# Refining a minibinder against a Rotaria HTH psq-type protein

The starting design was a 93-residue helical minibinder set against an HTH psq-type domain-containing protein from unclassified Rotaria.

Target: MASRHELTLQEKIQLIYDNKDGNGLSQRRLAEKYNISLGSVSNIVKRKTEYLNHYETNQNQNVKRK

Starting design: SEFAEDIRELKEAFRRVAENETPKNIRAFVRIAMRVIRRLKEILKDDDSAKAKKLRRDLQQLLDFLEENRDDLDVDTLKAQKNDILEIIEEIQ

The predicted pose of the binder on its target:
């Protein structure tokens, strides 16, 4: 079985948006959609604030450099 | 159903976390959740269907997550765990 071992930051952000704080796709459905383990989904959602902050910082740094 | 007590205990333990998010209440939920997960794995242990194999894999991943993150859990994370367990129970029935 082929599996993805890590999502990009942007994919993690999309996963978090699909979850909609528990009002969207369940974590089991997200694992299917993104072809990653349920544990990986759980860890991404648990750390959503970190990923959202990291994404915002990357957008700010990209603007400054260009 | 044979899962009525599991469902009641899991929901009650979560309700206590939601009302008062203390380490004591979190540990109590984790203990009950892990017990329910292990019982569901036992119920499915001899079922060789593709569905049962997937359910046992999901249950093992839920168990591993709780064990690995035991000291870093919050109410939102436990709500997701509760919902996954309840979803699996529904699929077994």

The binder presented helices 3 and 4 and the loop between them. Its acidic D58, E87 and E91 gathered around the target's R28 and R29, while Q61 and L62 rested against target L38. Farther along, binder F65 covered target S42 and N43, and loop residue D72 reached target K46.

All structures and outcomes here were computed with a structural model and, though plausible, have not been verified by experiment. Each trial mutated the baseline, the best binder design up to that point.

## Trial 1: D72→E and E91→K

In the baseline, D72 held target K46 through a salt bridge and a backbone hydrogen bond, and E91 paired with target R28 and R29. With both mutated, computed binding went down sharply, and the binder could not be placed reliably. Lysine probably repelled the arginines, although the longer acid at position 72 may also have fitted poorly.

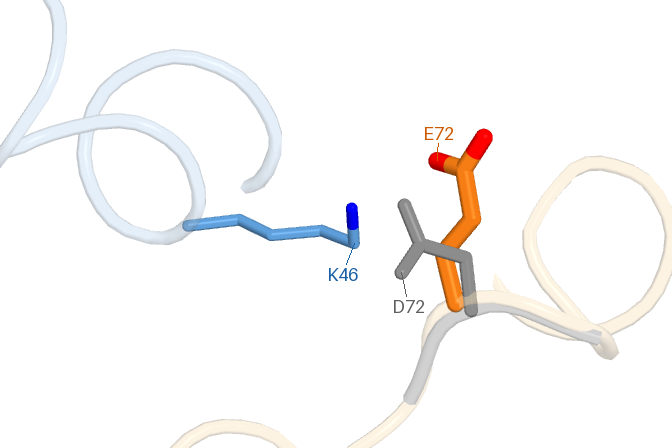
D72→E beside target K46, with the variant laid onto the earlier pose, the old side chain in gray, the new one in orange and the target in blue. These views use one predicted model apiece and draw its polar contacts as dashes; the description keeps to bonds found in a majority of the models.

## Trial 2: E87→T and I88→F

E87 formed salt bridges with target R28 and R29, and I88 leaned against that same R28. Predicted affinity decreased greatly, leaving no dependable binding arrangement. Threonine cannot replace glutamate's charge, and the phenylalanine ring may have crowded the arginine.

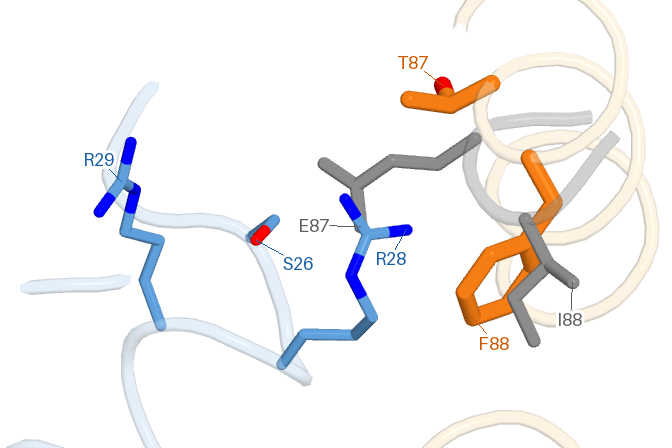
E87→T and I88→F with target S26, R28 and R29.

## Trial 3: D58→R and D72→Q

D58 paired with target R28 and touched L38, while D72 paired with target K46. Computed binding went far down, and the binder's position became uncertain. Neither replacement could keep these salt bridges, and the new arginine plausibly repelled target R28.

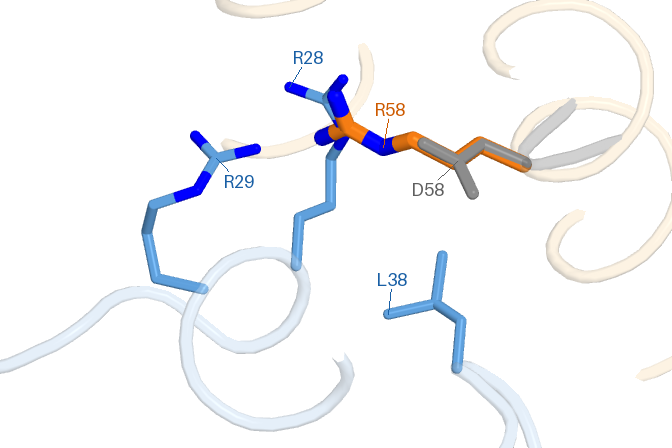
D58→R laid onto the earlier pose, with target R28, R29 and L38.

## Trial 4: D74→T and D84→N

Loop residue D74 had no lasting target contact, and D84, on helix 4, lay against target R28 without forming a salt bridge. Predicted affinity increased greatly, and this variant became the baseline.

N84 made a hydrogen bond to target Q27, while T74 stayed clear of the interface. Binder Q61 gained a hydrogen bond to the backbone of target G39 and lost its packing against L38. An amide, which can donate hydrogen bonds as well as accept them, may suit position 84 better than an acid, though T74 could have contributed indirectly.

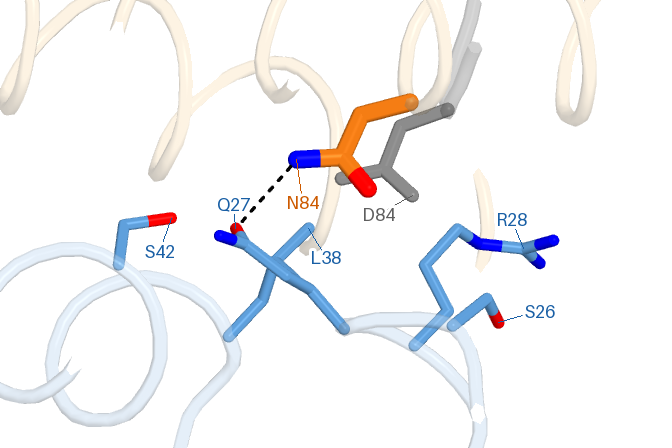
D84→N among target S26, Q27, R28, L38 and S42.

## Trial 5: K53→R and T77→D

K53, on helix 3, made no consistent target contact, and T77, on helix 4, only grazed target K46. Computed binding went up, so both mutations were kept.

D77 settled against target K46 in a salt bridge, while binder D72 stopped packing against that lysine but kept its polar links. R53 remained out of contact. The added charge pair is the likeliest explanation, although it was not tested alone.

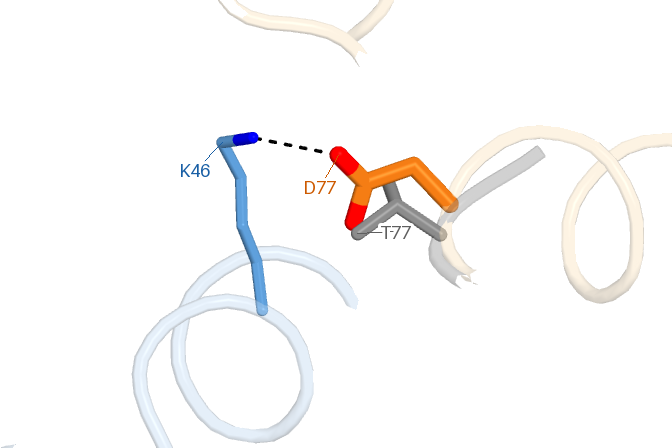
T77→D beside target K46.

## Trial 6: Q61→W and A80→I

Q61 hydrogen-bonded to the backbone of target G39, and A80 brushed target Q27. A large decrease in predicted affinity followed.

W61 spread over target L38, G39 and S42, and I80 pressed against target Q27, but binder F65 lost its contacts with S42, N43 and K46. The added bulk seems to have bought local packing at the cost of a hydrogen bond and the fit farther along helix 3.

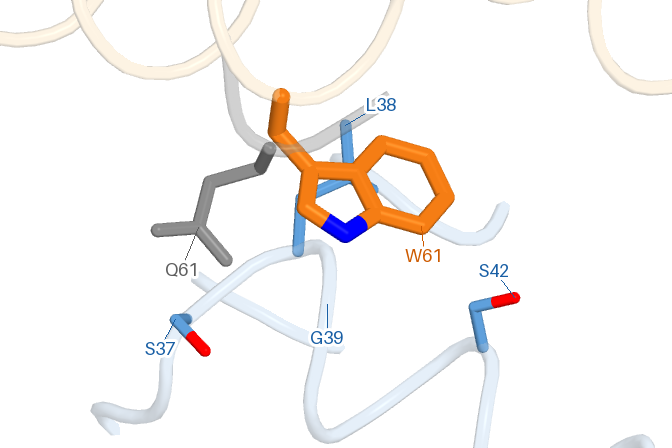
Q61→W with target S37, L38, G39 and S42.

## Trial 7: F65→K and N69→D

On helix 3, F65 lay across target S42, N43 and K46, and N69 also met that lysine. Computed binding went down steeply.

K65 hydrogen-bonded to target S42 and N43, whereas D69 scarcely reached N43 and K46. Hydrogen bonds from a flexible lysine may have been a poor exchange for a broad ring, especially near the target's positive charge.

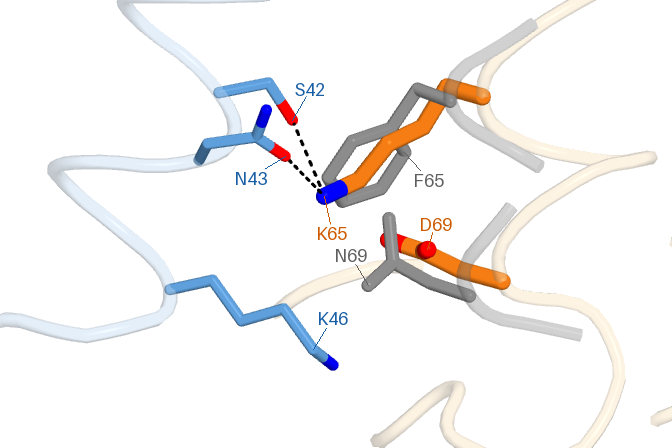
F65→K and N69→D facing target S42, N43 and K46.

## Trial 8: L62→I and I88→V

L62 rested on target L38, and I88 on target R28. Predicted affinity increased, and the pair entered the baseline.

Both new side chains kept the same partners, while binder Q61 and N84 gained packing against target L38. These small changes of shape may have let the helices close more snugly around the leucine.

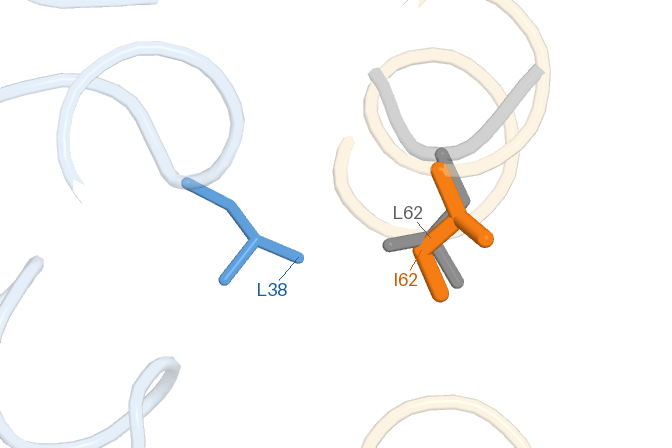
L62→I beside target L38.

## Trial 9: D58→S and E91→D

Both original acids formed salt bridges with target R28, and D58 also touched target L38. Computed binding went down by a wide margin.

The binder shifted. S58 hydrogen-bonded to target R28, and D91 paired with both R28 and R29, but binder Q61 lost its bond to target G39 and F65 left target N43. Removing one acid and shortening the other probably pulled helix 3 out of alignment.

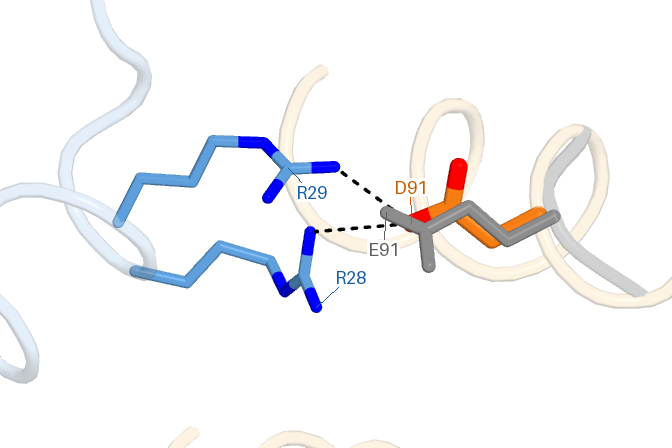
E91→D with target R28 and R29, the old binder laid onto the new pose.

## Trial 10: Q61→E and V88→I

Q61 touched target L38 and G39 and bonded to the latter's backbone, while V88 met target R28. Predicted affinity was essentially unchanged, and the baseline was retained.

E61 preserved the backbone hydrogen bond and the L38 contact, and I88 still met R28. Glutamate resembles glutamine in shape and also accepts hydrogen bonds, so both mutations may have been tolerated, though opposing effects could have cancelled.

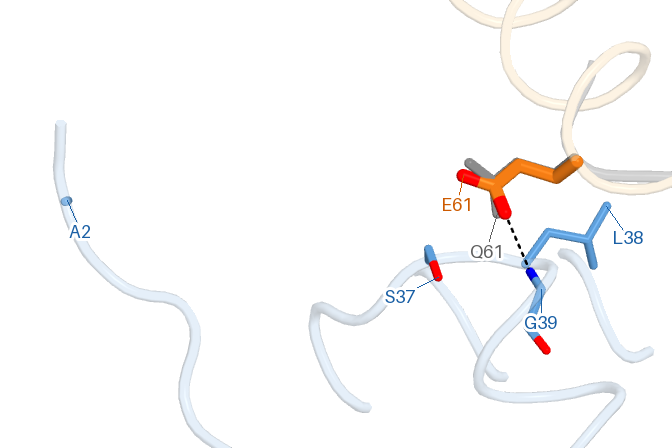
Q61→E with target A2, S37, L38 and G39.

## Trial 11: Q61→L and I62→F

Q61 and I62 both contacted target L38, with Q61 also bonding to the backbone of target G39. The mutations sent computed binding far down.

Both replacements still touched L38, but leucine's side chain cannot hydrogen-bond. Binder F65, Q81 and N84 lost contacts with target N43, S42 and L38, respectively, and new links to target K48 and D21 did not compensate. The missing polar group and the larger ring may together have unsettled the central fit.

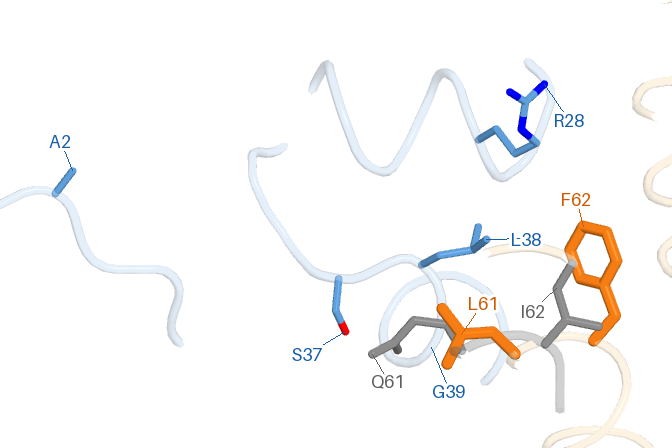
Q61→L and I62→F with target A2, R28, S37, L38 and G39.

## Trial 12: R57→H and D58→I

R57 had no regular target partner, whereas D58 paired with target R28 and touched L38. Predicted affinity decreased sharply.

H57 found no partner either. I58 lay against target R28, but that arginine lost its salt bridge to binder E87 and its contact with V88. As in the other trials at position 58, losing the aspartate accompanied a large drop, suggesting that its charge holds R28 in place.

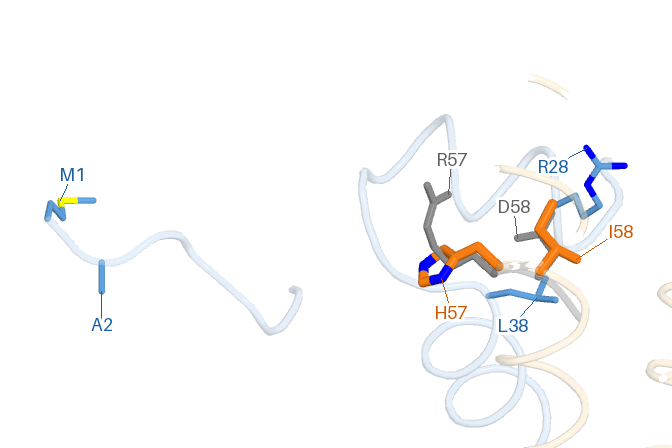
D58→I and R57→H with target M1, A2, R28 and L38.

## Trial 13: N69→M and N84→H

N69 touched target K46, while N84 hydrogen-bonded to target Q27 and contacted L38. Computed binding went down heavily, and no trustworthy pose emerged. Histidine may have been too bulky at position 84, but there were no reliable contacts to show which mutation mattered.

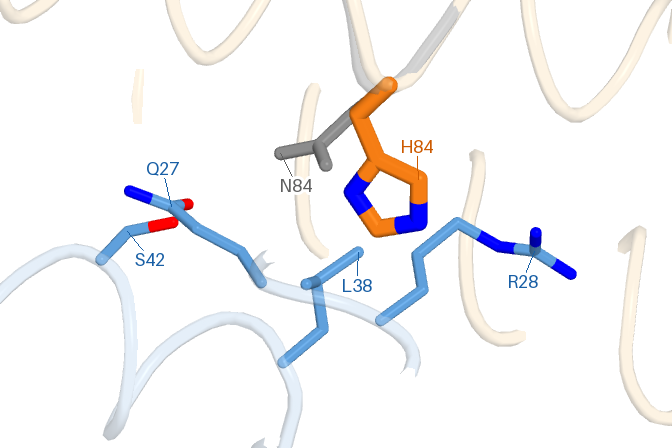
N84→H laid onto the earlier pose, with target Q27, R28, L38 and S42.

## Trial 14: D72→V and L73→I

In the loop, D72 held target K46 by a salt bridge and a backbone hydrogen bond, while L73 only skimmed it. The decrease in predicted affinity was large.

Neither new residue stayed in contact with the target. Binder D58, Q61 and F65 also lost interactions, although A80 and N84 gained some. Releasing the loop from K46 may have let the binder tilt toward helix 4.

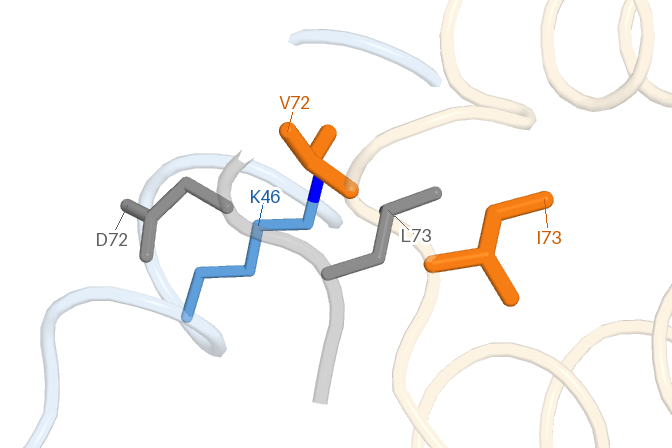
D72→V and L73→I near target K46.

## Trial 15: N69→T and Q81→A

N69 lay against target K46, and Q81, on helix 4, hydrogen-bonded to target S42. Computed binding went down. T69 still reached the lysine, but A81 had no lasting contact, making the lost hydrogen bond the more likely cause.

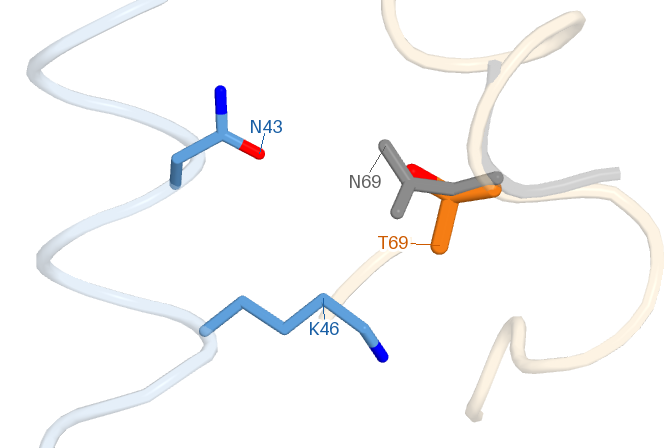
N69→T with target N43 and K46.

## Trial 16: K54→L and F65→E

K54 formed a salt bridge with target E32 but sat near the like charge of target R28, and F65 covered target S42, N43 and K46. Predicted affinity decreased steeply, and the complex had no well-defined arrangement. Any relief from repulsion was apparently outweighed by losing the salt bridge, the aromatic surface or both.

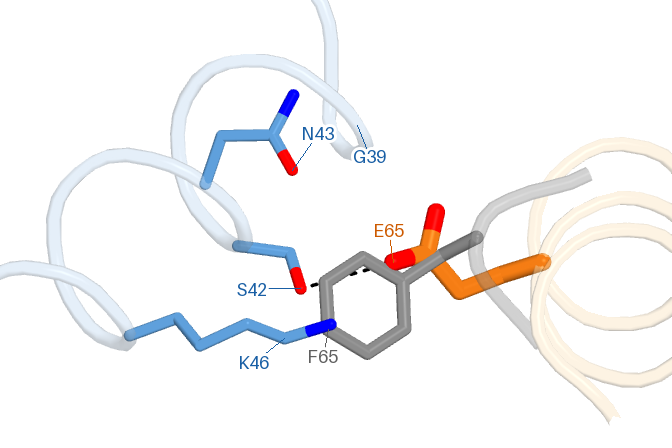
F65→E with target G39, S42, N43 and K46.

## The resulting design

The best design came from trial 8 and carried K53→R, L62→I, D74→T, T77→D, D84→N and I88→V. Its predicted affinity was far above that of the start, and its interface was modelled with confidence.

Final design: SEFAEDIRELKEAFRRVAENETPKNIRAFVRIAMRVIRRLKEILKDDDSAKARKLRRDLQQILDFLEENRDDLTVDDLKAQKNNILEVIEEIQ

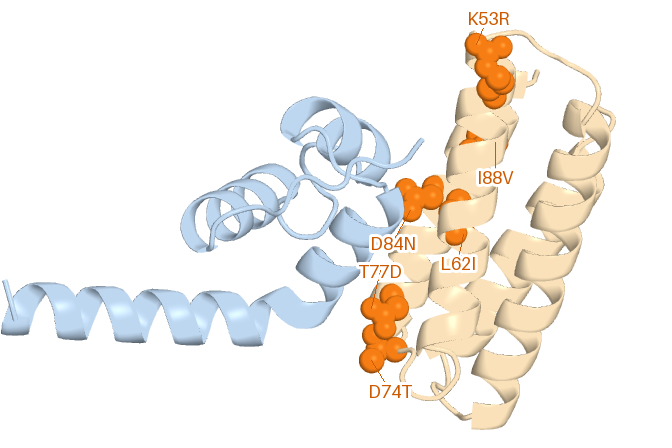
The whole final complex, with the target in pale blue, the binder in pale orange and side chains that differ from the start as orange spheres.

## What this target wants from a binder

Because mutations came in pairs, preferences at single positions remain inferences. The predictions favor acids at both ends of the interface: binder D58, E87 and E91 around target R28, and binder D72 and D77 around target K46. At the edges, binder K54 pairs with target E32, and N69 rests against K46.

Between those ends, they favor moderately sized aliphatic residues, I62 against target L38 and valine or isoleucine at 88 against target R28, along with aromatic F65 over target S42, N43 and K46. Polar side chains complete the fit: glutamine or glutamate at 61 for the target's G39 backbone, Q81 for its S42, and neutral N84 for its Q27.

The predictions argue against removing or reversing the salt-bridging acids, putting a charge at position 65, or introducing bulky rings at 61, 62, 84 or 88. New contacts did not raise computed binding when they came at the expense of helix 3's fit along target residues 38 to 46.